# Reshaping a nanobody against a DUF3990 protein

The target is a DUF3990 domain-containing protein from the Terrabacteria group.

Target sequence: MSDVPTSELVTLYHGTSVDSALDILNNGLNIDKLTALQSGGAEQLGTGWYAAFDPEVAWFFASLAPGAQQGYTVVEARVPQAELHDMEANGLVVRSRIAGVPFDAGQYRFVPSAFEQLNRIVEFRPYRESSQ

Starting nanobody, numbered sequentially along the chain: EVQLVESGGGVVQPGGSLRLSCAASGFTESIFRMYWYRQAAGIERELIASIFRSGRIFYVDSVKGRFTISRDNSENTMYLQMNSLRAEDTGLYYCAADVLYPTTVVEYLYKYWGQGTLVTVSS

The predicted pose of the binder on its target:
């Protein structure tokens, strides 16, 4: 079979407290440690893990995370494009737009049933604003 | 140590204008983002405007078109021009700033607060 997974990666950004970020970097996603409010800000968006296409959006939502008063940060998630499209087709991720926040922004919500797959396929990395 | 000092508050009639300033000093790291918050008596402090290092600006709906945030990068001073003031704009106005801290594992933001400057809109 010549359909080789490509190196095309989509970079997504998740903003959260320092403690939560370190947990994700060390242990991956764990549903017991996420809430809709921690992950995406808006209650009406649903339960899941939220990731933005723009790091400034991620920084904004990081500032709202529980524990953010002790410091907040952004985690980079590099997801193979083909896997992301497949997850969307299977209802494991939903694209949404956030209106009425500091900026118009698109983001993804990954449903909890997607976490095992995400932990297998995604490289979570600390986002380095100073390197940009 | 980082210090944020607000100034420019005062008493003004409805429909009037005020210009607030926030001077930041004593920092050794970069200021990533600056904010204006306000707190009316008996109410939680609310974000009303922010300006990012990228130049992106945010306003809450209640102040859009009336308030203008700006920043003088050369002096690390932020301003809030408040026009068409209303009684509900009365409150203590706070400046805040996020400072970026690099570490070996993560880079993180920490938020600092000013002491506030009082704005009273009354006839």
């Amino acid at each position: 079979m010549s359909d080789v997974p490509t190196s095309e990666l989509v970079t997504l950004y998740h903003g959260t407290s320092v403690d939560s970020a370190l947990d994700i970097l060390n242990n991956g996603l764990n549903i017991d440690k996420l809430t809709a409010l921690q992950s995406g800000g808006a209650e009406q968006l649903g339960t899941g893990w939220y990731a933005a296409f723009d790091p400034e959006v991620a920084w904004f939502f990081a500032s709202l995370a529980p524990g953010a008063q002790q410091g907040y940060t952004v985690v980079e998630a590099r997801v193979p494009q083909a896997e992301l499209h497949d997850m969307e087709a299977n209802g494991l991720v939903v694209r949404s737009r956030i209106a009425g926040v500091p900026f118009d922004a698109g983001q993804y919500r990954f449903v909890p049933s997607a976490f095992e797959q995400l932990n297998r396929i995604v490289e979570f990395r600390p986002y380095r604003e100073s390197s940009q | 140590e980082v210090q944020l000092v607000e100034s420019g508050g005062g008493v003004v009639q409805p429909g009037g204008s005020l210009r607030l300033s926030c001077a930041a000093s004593g920092f050794t790291e970069s200021i990533f983002r600056m904010y204006w918050y306000r707190q009316a008596a008996g109410i939680e402090r609310e974000l009303i405007a922010s300006i990012f290092r990228s130049g992106r600006i945010f306003y809450v709906d209640s102040v859009k078109g009336r308030f203008t945030i700006s920043r003088d990068n050369s002096e690390n001073t932020m301003y809030l021009q408040m026009n068409s003031l209303r009684a509900e704009d009365t409150g203590l106005y706070y400046c805040a700033a996020d400072v970026l801290y690099p570490t070996t594992v993560v880079e993180y933001l920490y938020k600092y607060w000013g002491q506030g400057t009082l704005v009273t809109v009354s006839s």

None of these binders has been made or tested, so every structure and binding effect is a prediction.

## 1. E107N

Here E107N sharply lowers predicted binding. In the starting design, our first template, E107 of CDR3 lies against target R128 and S130 and hydrogen-bonds to T73, E129 and S130. The mutant cannot be placed reliably on the target. Asparagine is shorter and uncharged, so it may be unable to span that network. The template keeps E107.

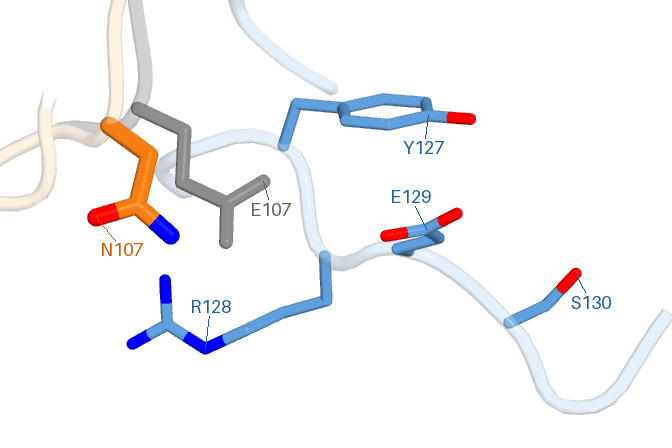
E107N beside target Y127, R128, E129 and S130, with the old side chain gray, the new one orange and target residues blue. The close-ups each come from a single predicted structure, whose polar contacts are dashed; some don't hold up in repeat predictions, and the text doesn't count them.

## 2. I57T and L100F

The predicted verdict on I57T with L100F is greatly reduced binding. In the template, I57 of CDR2 has no consistent target partner, while L100 of CDR3 rests against target E129. The mutant yields no dependable complex. A rigid ring may fit poorly where leucine sits, but the threonine could also unsettle CDR2. Neither swap is kept.

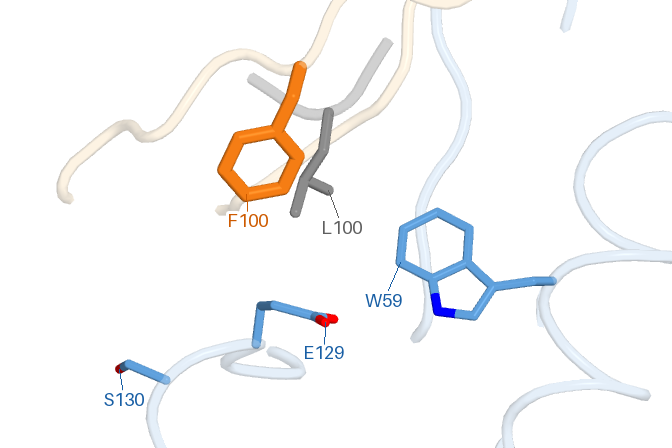
L100F near target W59, E129 and S130.

## 3. Y108E and L109H

Introducing Y108E and L109H greatly decreases the binder's predicted affinity. In the template's CDR3, Y108 covers target V18, and L109 nestles against target W59 and Y72 while pairing its backbone with that of Y72. The mutant's placement is uncertain. Both swaps offer polar groups to largely nonpolar partners, a plausible cause of the loss, and both are dropped.

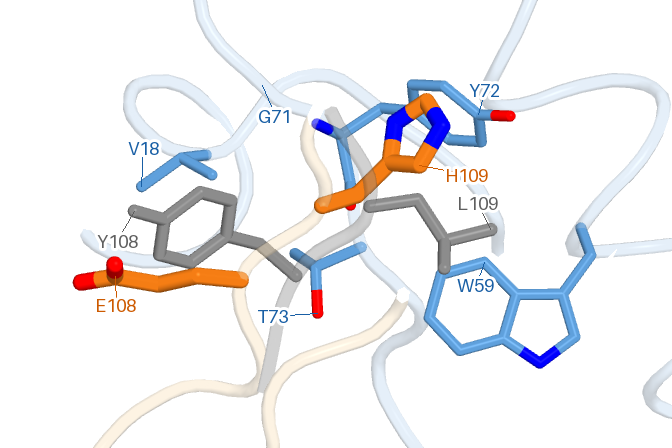
Y108E and L109H laid onto the template's pose, with target V18, W59, G71, Y72 and T73.

## 4. Y35G and R56Y

Predicted affinity after Y35G and R56Y stands below the template's. Y35 of CDR1 only grazes target Y72, whereas R56 of CDR2 lies along target E56 and forms a salt bridge with it. No clear binding mode emerges for the mutant. Tyrosine cannot replace that positive charge, and glycine may loosen the nanobody's fold, so either could contribute. The template stays.

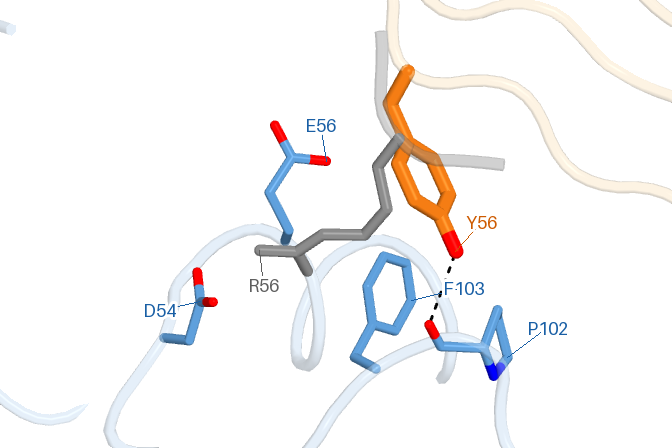
R56Y near target D54, E56, P102 and F103.

## 5. L109A and K111R

The modeled complex suggests that L109A with K111R tightens binding. Both lie in CDR3. Despite its size, A109 keeps leucine's contacts with target W59 and Y72, including the backbone hydrogen bond. R111 brushes target Y72, as lysine does, and now also reaches S63.

Position 109 evidently does not need a large side chain, though these small contact changes do not reveal which swap helps. This mutant becomes the template.

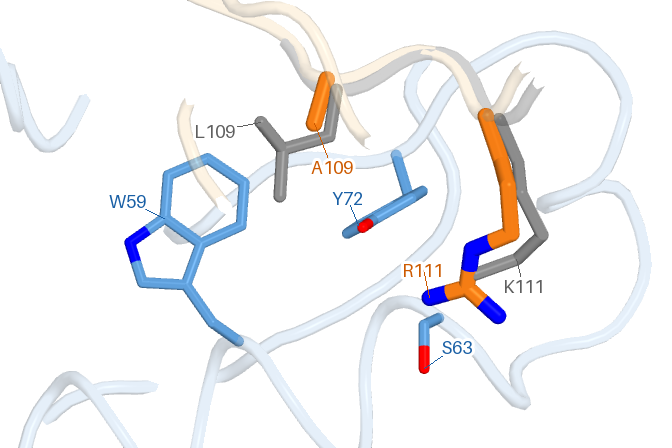
L109A and K111R with target W59, S63 and Y72.

## 6. R33M and D98E

Here R33M and D98E together lower predicted binding. In CDR1, methionine takes over arginine's contact with target W59. In CDR3, E98 keeps the hydrogen bond to target Y72 and also leans on that residue.

The visible cost lies elsewhere: binder E107 loses its hydrogen bonds and packing with target S130. The longer acid may nudge CDR3 out of position, but its effect cannot be separated from methionine's. Both swaps are discarded.

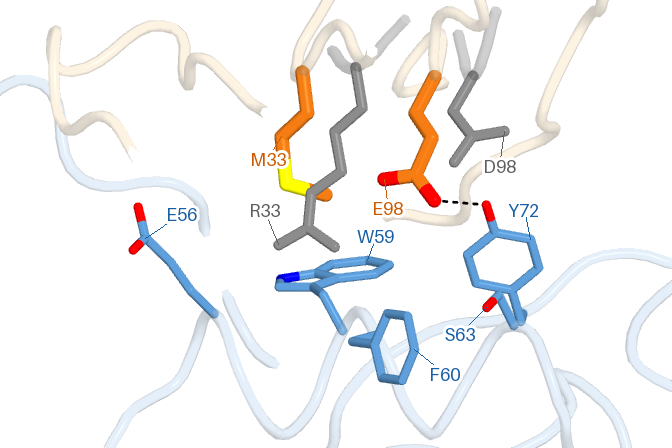
R33M and D98E among target E56, W59, F60, S63 and Y72.

## 7. D98S and R111K

The computed verdict on D98S with R111K is much weaker binding. In the template, D98 hydrogen-bonds to target Y72, and R111 skims target S63 and Y72. The mutant has no trustworthy placement. Since the starting design docks with lysine at 111, suspicion falls on serine, which is shorter than aspartate and a weaker hydrogen-bond acceptor. That swap is not tested alone, however. The template is unchanged.

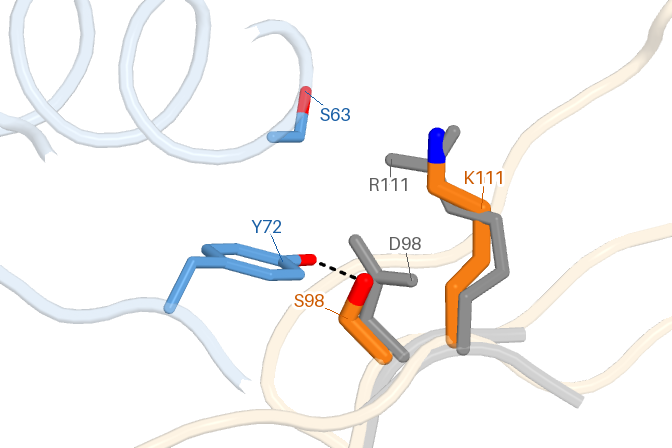
D98S and R111K beside target S63 and Y72.

## 8. F32L and P102S

Introducing F32L and P102S into the binder increases its predicted affinity. L32 in CDR1 retains phenylalanine's contacts with target W59 and E129 and adds Y72. S102 in CDR3 lightly meets target R128 and S130, where proline has no lasting contact. Meanwhile, binder R33 moves from target W59 to F60, and binder A109 leaves W59.

The gain could reflect repacking around these aromatic residues, a more flexible CDR3, or both. The pair enters the template.

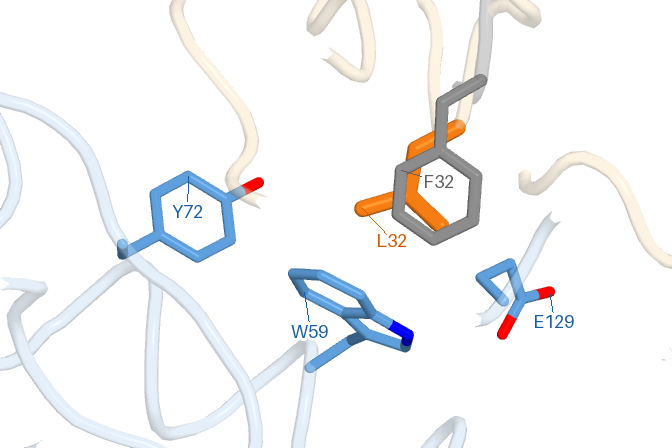
F32L with target W59, Y72 and E129.

## 9. R56K and Y108F

Expected affinity after R56K and Y108F falls below the template's. K56 preserves the salt bridges to target D54 and E56 but loses arginine's packing against E56 and F103. F108 still covers target V18. Elsewhere, binder L32 loses target Y72, and binder V105 loses target L22.

Arginine's flat end group may supply a fit that charge alone cannot, although the missing tyrosine hydroxyl could matter too. Neither swap carries forward.

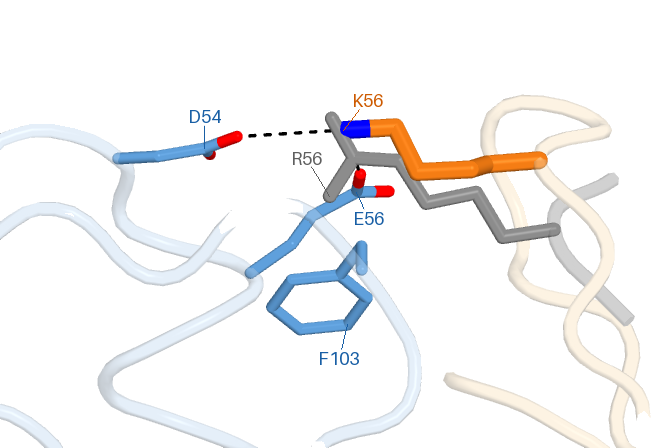
R56K with target D54, E56 and F103.

## 10. Y108N and A109P

Modeling suggests that Y108N with A109P loosens binding severely. The template sets Y108 against target V18 and pairs the backbone of A109 with target Y72, but the mutant finds no convincing fit. Proline has no backbone NH and restricts the chain's shape, which could disrupt that pairing. Asparagine also removes the ring that covers V18. The template stays.

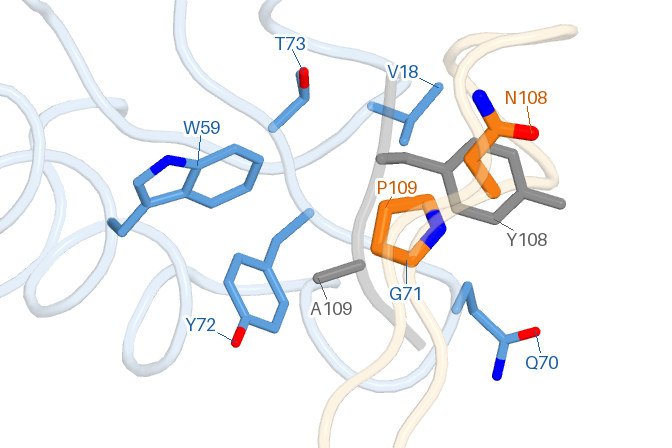
Y108N and A109P laid onto the template's pose, with target V18, W59 and Q70 through T73.

## 11. L32S

Here L32S keeps predicted binding about steady. Leucine's packing against target W59, Y72 and E129 shrinks to a faint contact with E129. Binder R33 shifts from target F60 to W59 and gains salt bridges to E56 and E129, while binder S54 and R56 lose their polar bonds to target E56.

The gains and losses appear to cancel, suggesting an adaptable patch. With no clear advantage for serine, the template keeps L32.

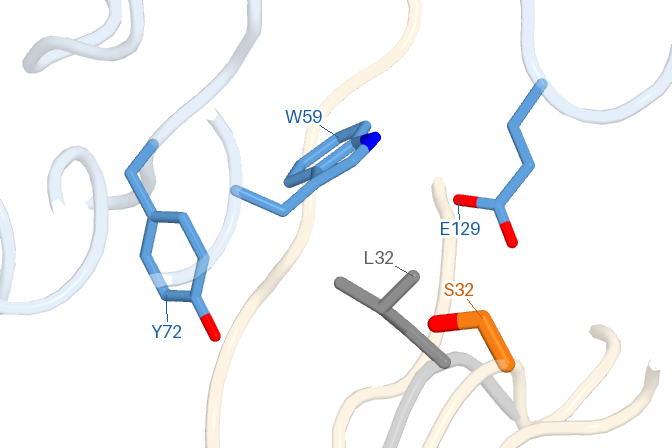
L32S near target W59, Y72 and E129.

## 12. F52N and E107T

The predicted verdict on F52N with E107T is reduced binding. In CDR2, N52 trades packing against target E56 for a hydrogen bond. T107 retains the backbone hydrogen bond with target T73 but gives up glutamate's hold on R128, E129 and S130. Binder L32 and L100 also lose target E129, and binder R56 no longer lies against target E56.

As with E107N, a shorter residue seems unable to reach across this site, though F52N may share the blame. Both swaps are dropped.

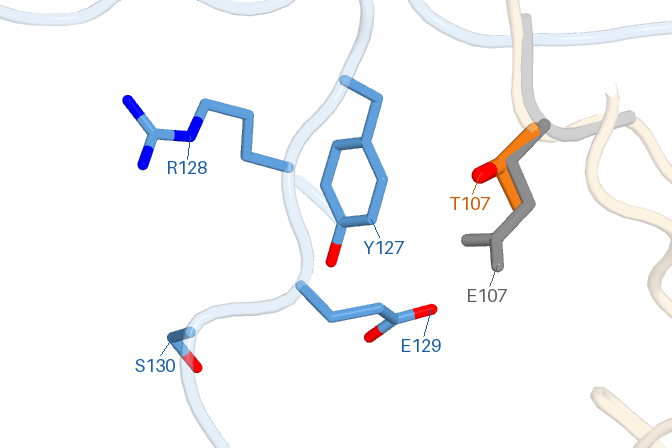
E107T beside target Y127, R128, E129 and S130.

## 13. T103Y

Introducing T103Y decreases predicted affinity. T103 of CDR3 makes a backbone hydrogen bond with target R128, whereas tyrosine instead settles against target V18 and L22. Binder Y108 gains target G71, but binder T104 loses its backbone bond to R128 and binder V105 loses L22.

The ring finds a nonpolar patch, apparently at the price of pulling the loop away from more valuable contacts. The template keeps T103.

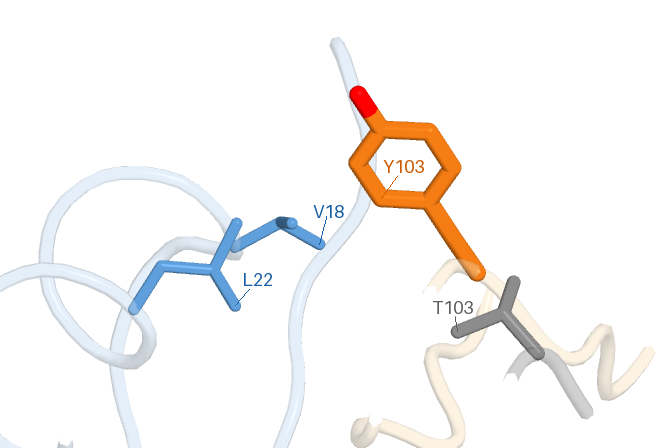
T103Y with target V18 and L22.

## 14. F58E

Computed affinity after F58E stands below the template's. F58 of CDR2 rests on target P102, and glutamate contacts both that proline and target F103. However, binder L32 loses target Y72, and binder R33 loses target F60.

An added contact need not be favorable: a charged group beside nonpolar residues probably sheds water with little in return. F58 stays.

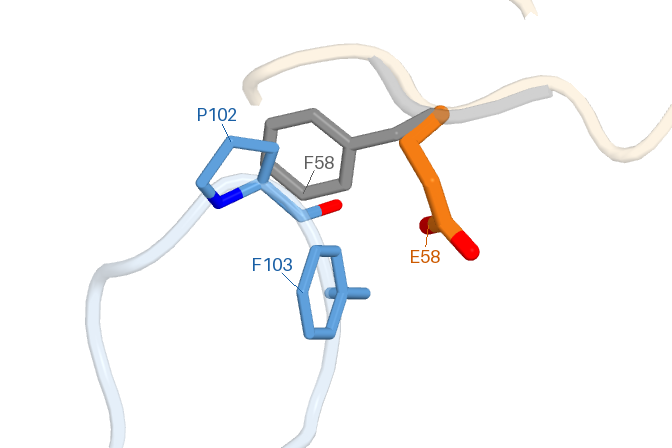
F58E near target P102 and F103, with the old binder laid onto the new pose.

## 15. R33I

The modeled complex suggests that R33I tightens binding. Arginine lies against target F60, while isoleucine only grazes target S63 and Y72. The gains appear around it: binder Y35 hydrogen-bonds to S63, binder R111 bonds to the S63 backbone, and binder F58 now meets F60. Binder L32 and Y110 lose target Y72 and Q70, respectively.

Replacing a long, charged side chain with a compact one may let its neighbors settle closer. This mutant becomes the template.

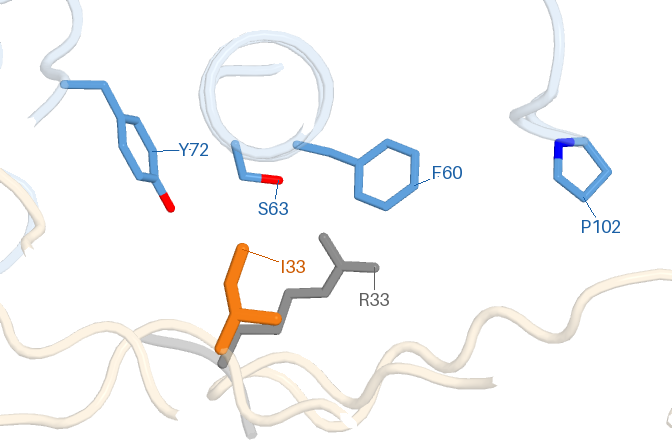
R33I among target F60, S63, Y72 and P102.

## The best design

The best design carries F32L, R33I, P102S, L109A and K111R. It is predicted to bind far better than the start, and its interface is modeled with confidence.

Final sequence: EVQLVESGGGVVQPGGSLRLSCAASGFTESILIMYWYRQAAGIERELIASIFRSGRIFYVDSVKGRFTISRDNSENTMYLQMNSLRAEDTGLYYCAADVLYSTTVVEYAYRYWGQGTLVTVSS

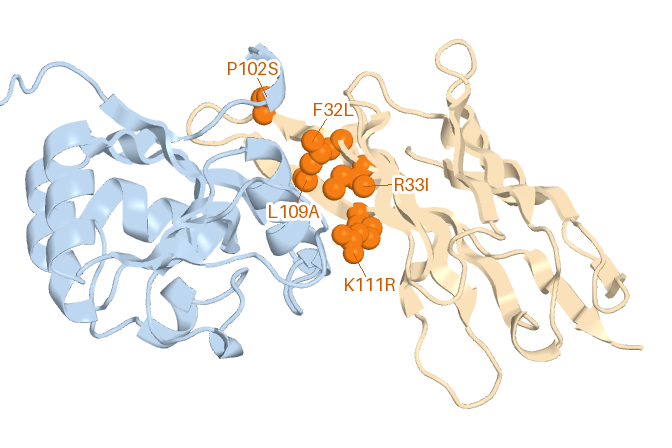
The final complex, with the target pale blue, the binder pale orange and the side chains changed from the start as orange spheres.

## What this target wants from a binder

The predictions favor a CDR3 that holds both target Y72 and the stretch from R128 to S130. On the binder, that means glutamate's reach at 107, aspartate at 98, and T103 through V105 positioned for backbone bonds with target R128. An aromatic residue at 108 covers target V18, and alanine suffices at 109 for backbone pairing with target Y72.

In CDR2, they favor arginine at 56 against target D54 and E56, and phenylalanine at 52 and 58 beside target F60. In CDR1, compact, nonpolar isoleucine suits 33, with Y35 and CDR3's R111 bonding to target S63. Binder position 32 accepts leucine or serine.

Single swaps argue against shortening binder E107, placing a bulky ring at 103 or putting an acid at 58. Paired swaps warn, less specifically, against polar replacements at 108 and 109, proline at 109, a ring at 100 and changing the length of D98. Throughout, the predictions favor side chains that fit without disturbing the hydrogen bonds along CDR3.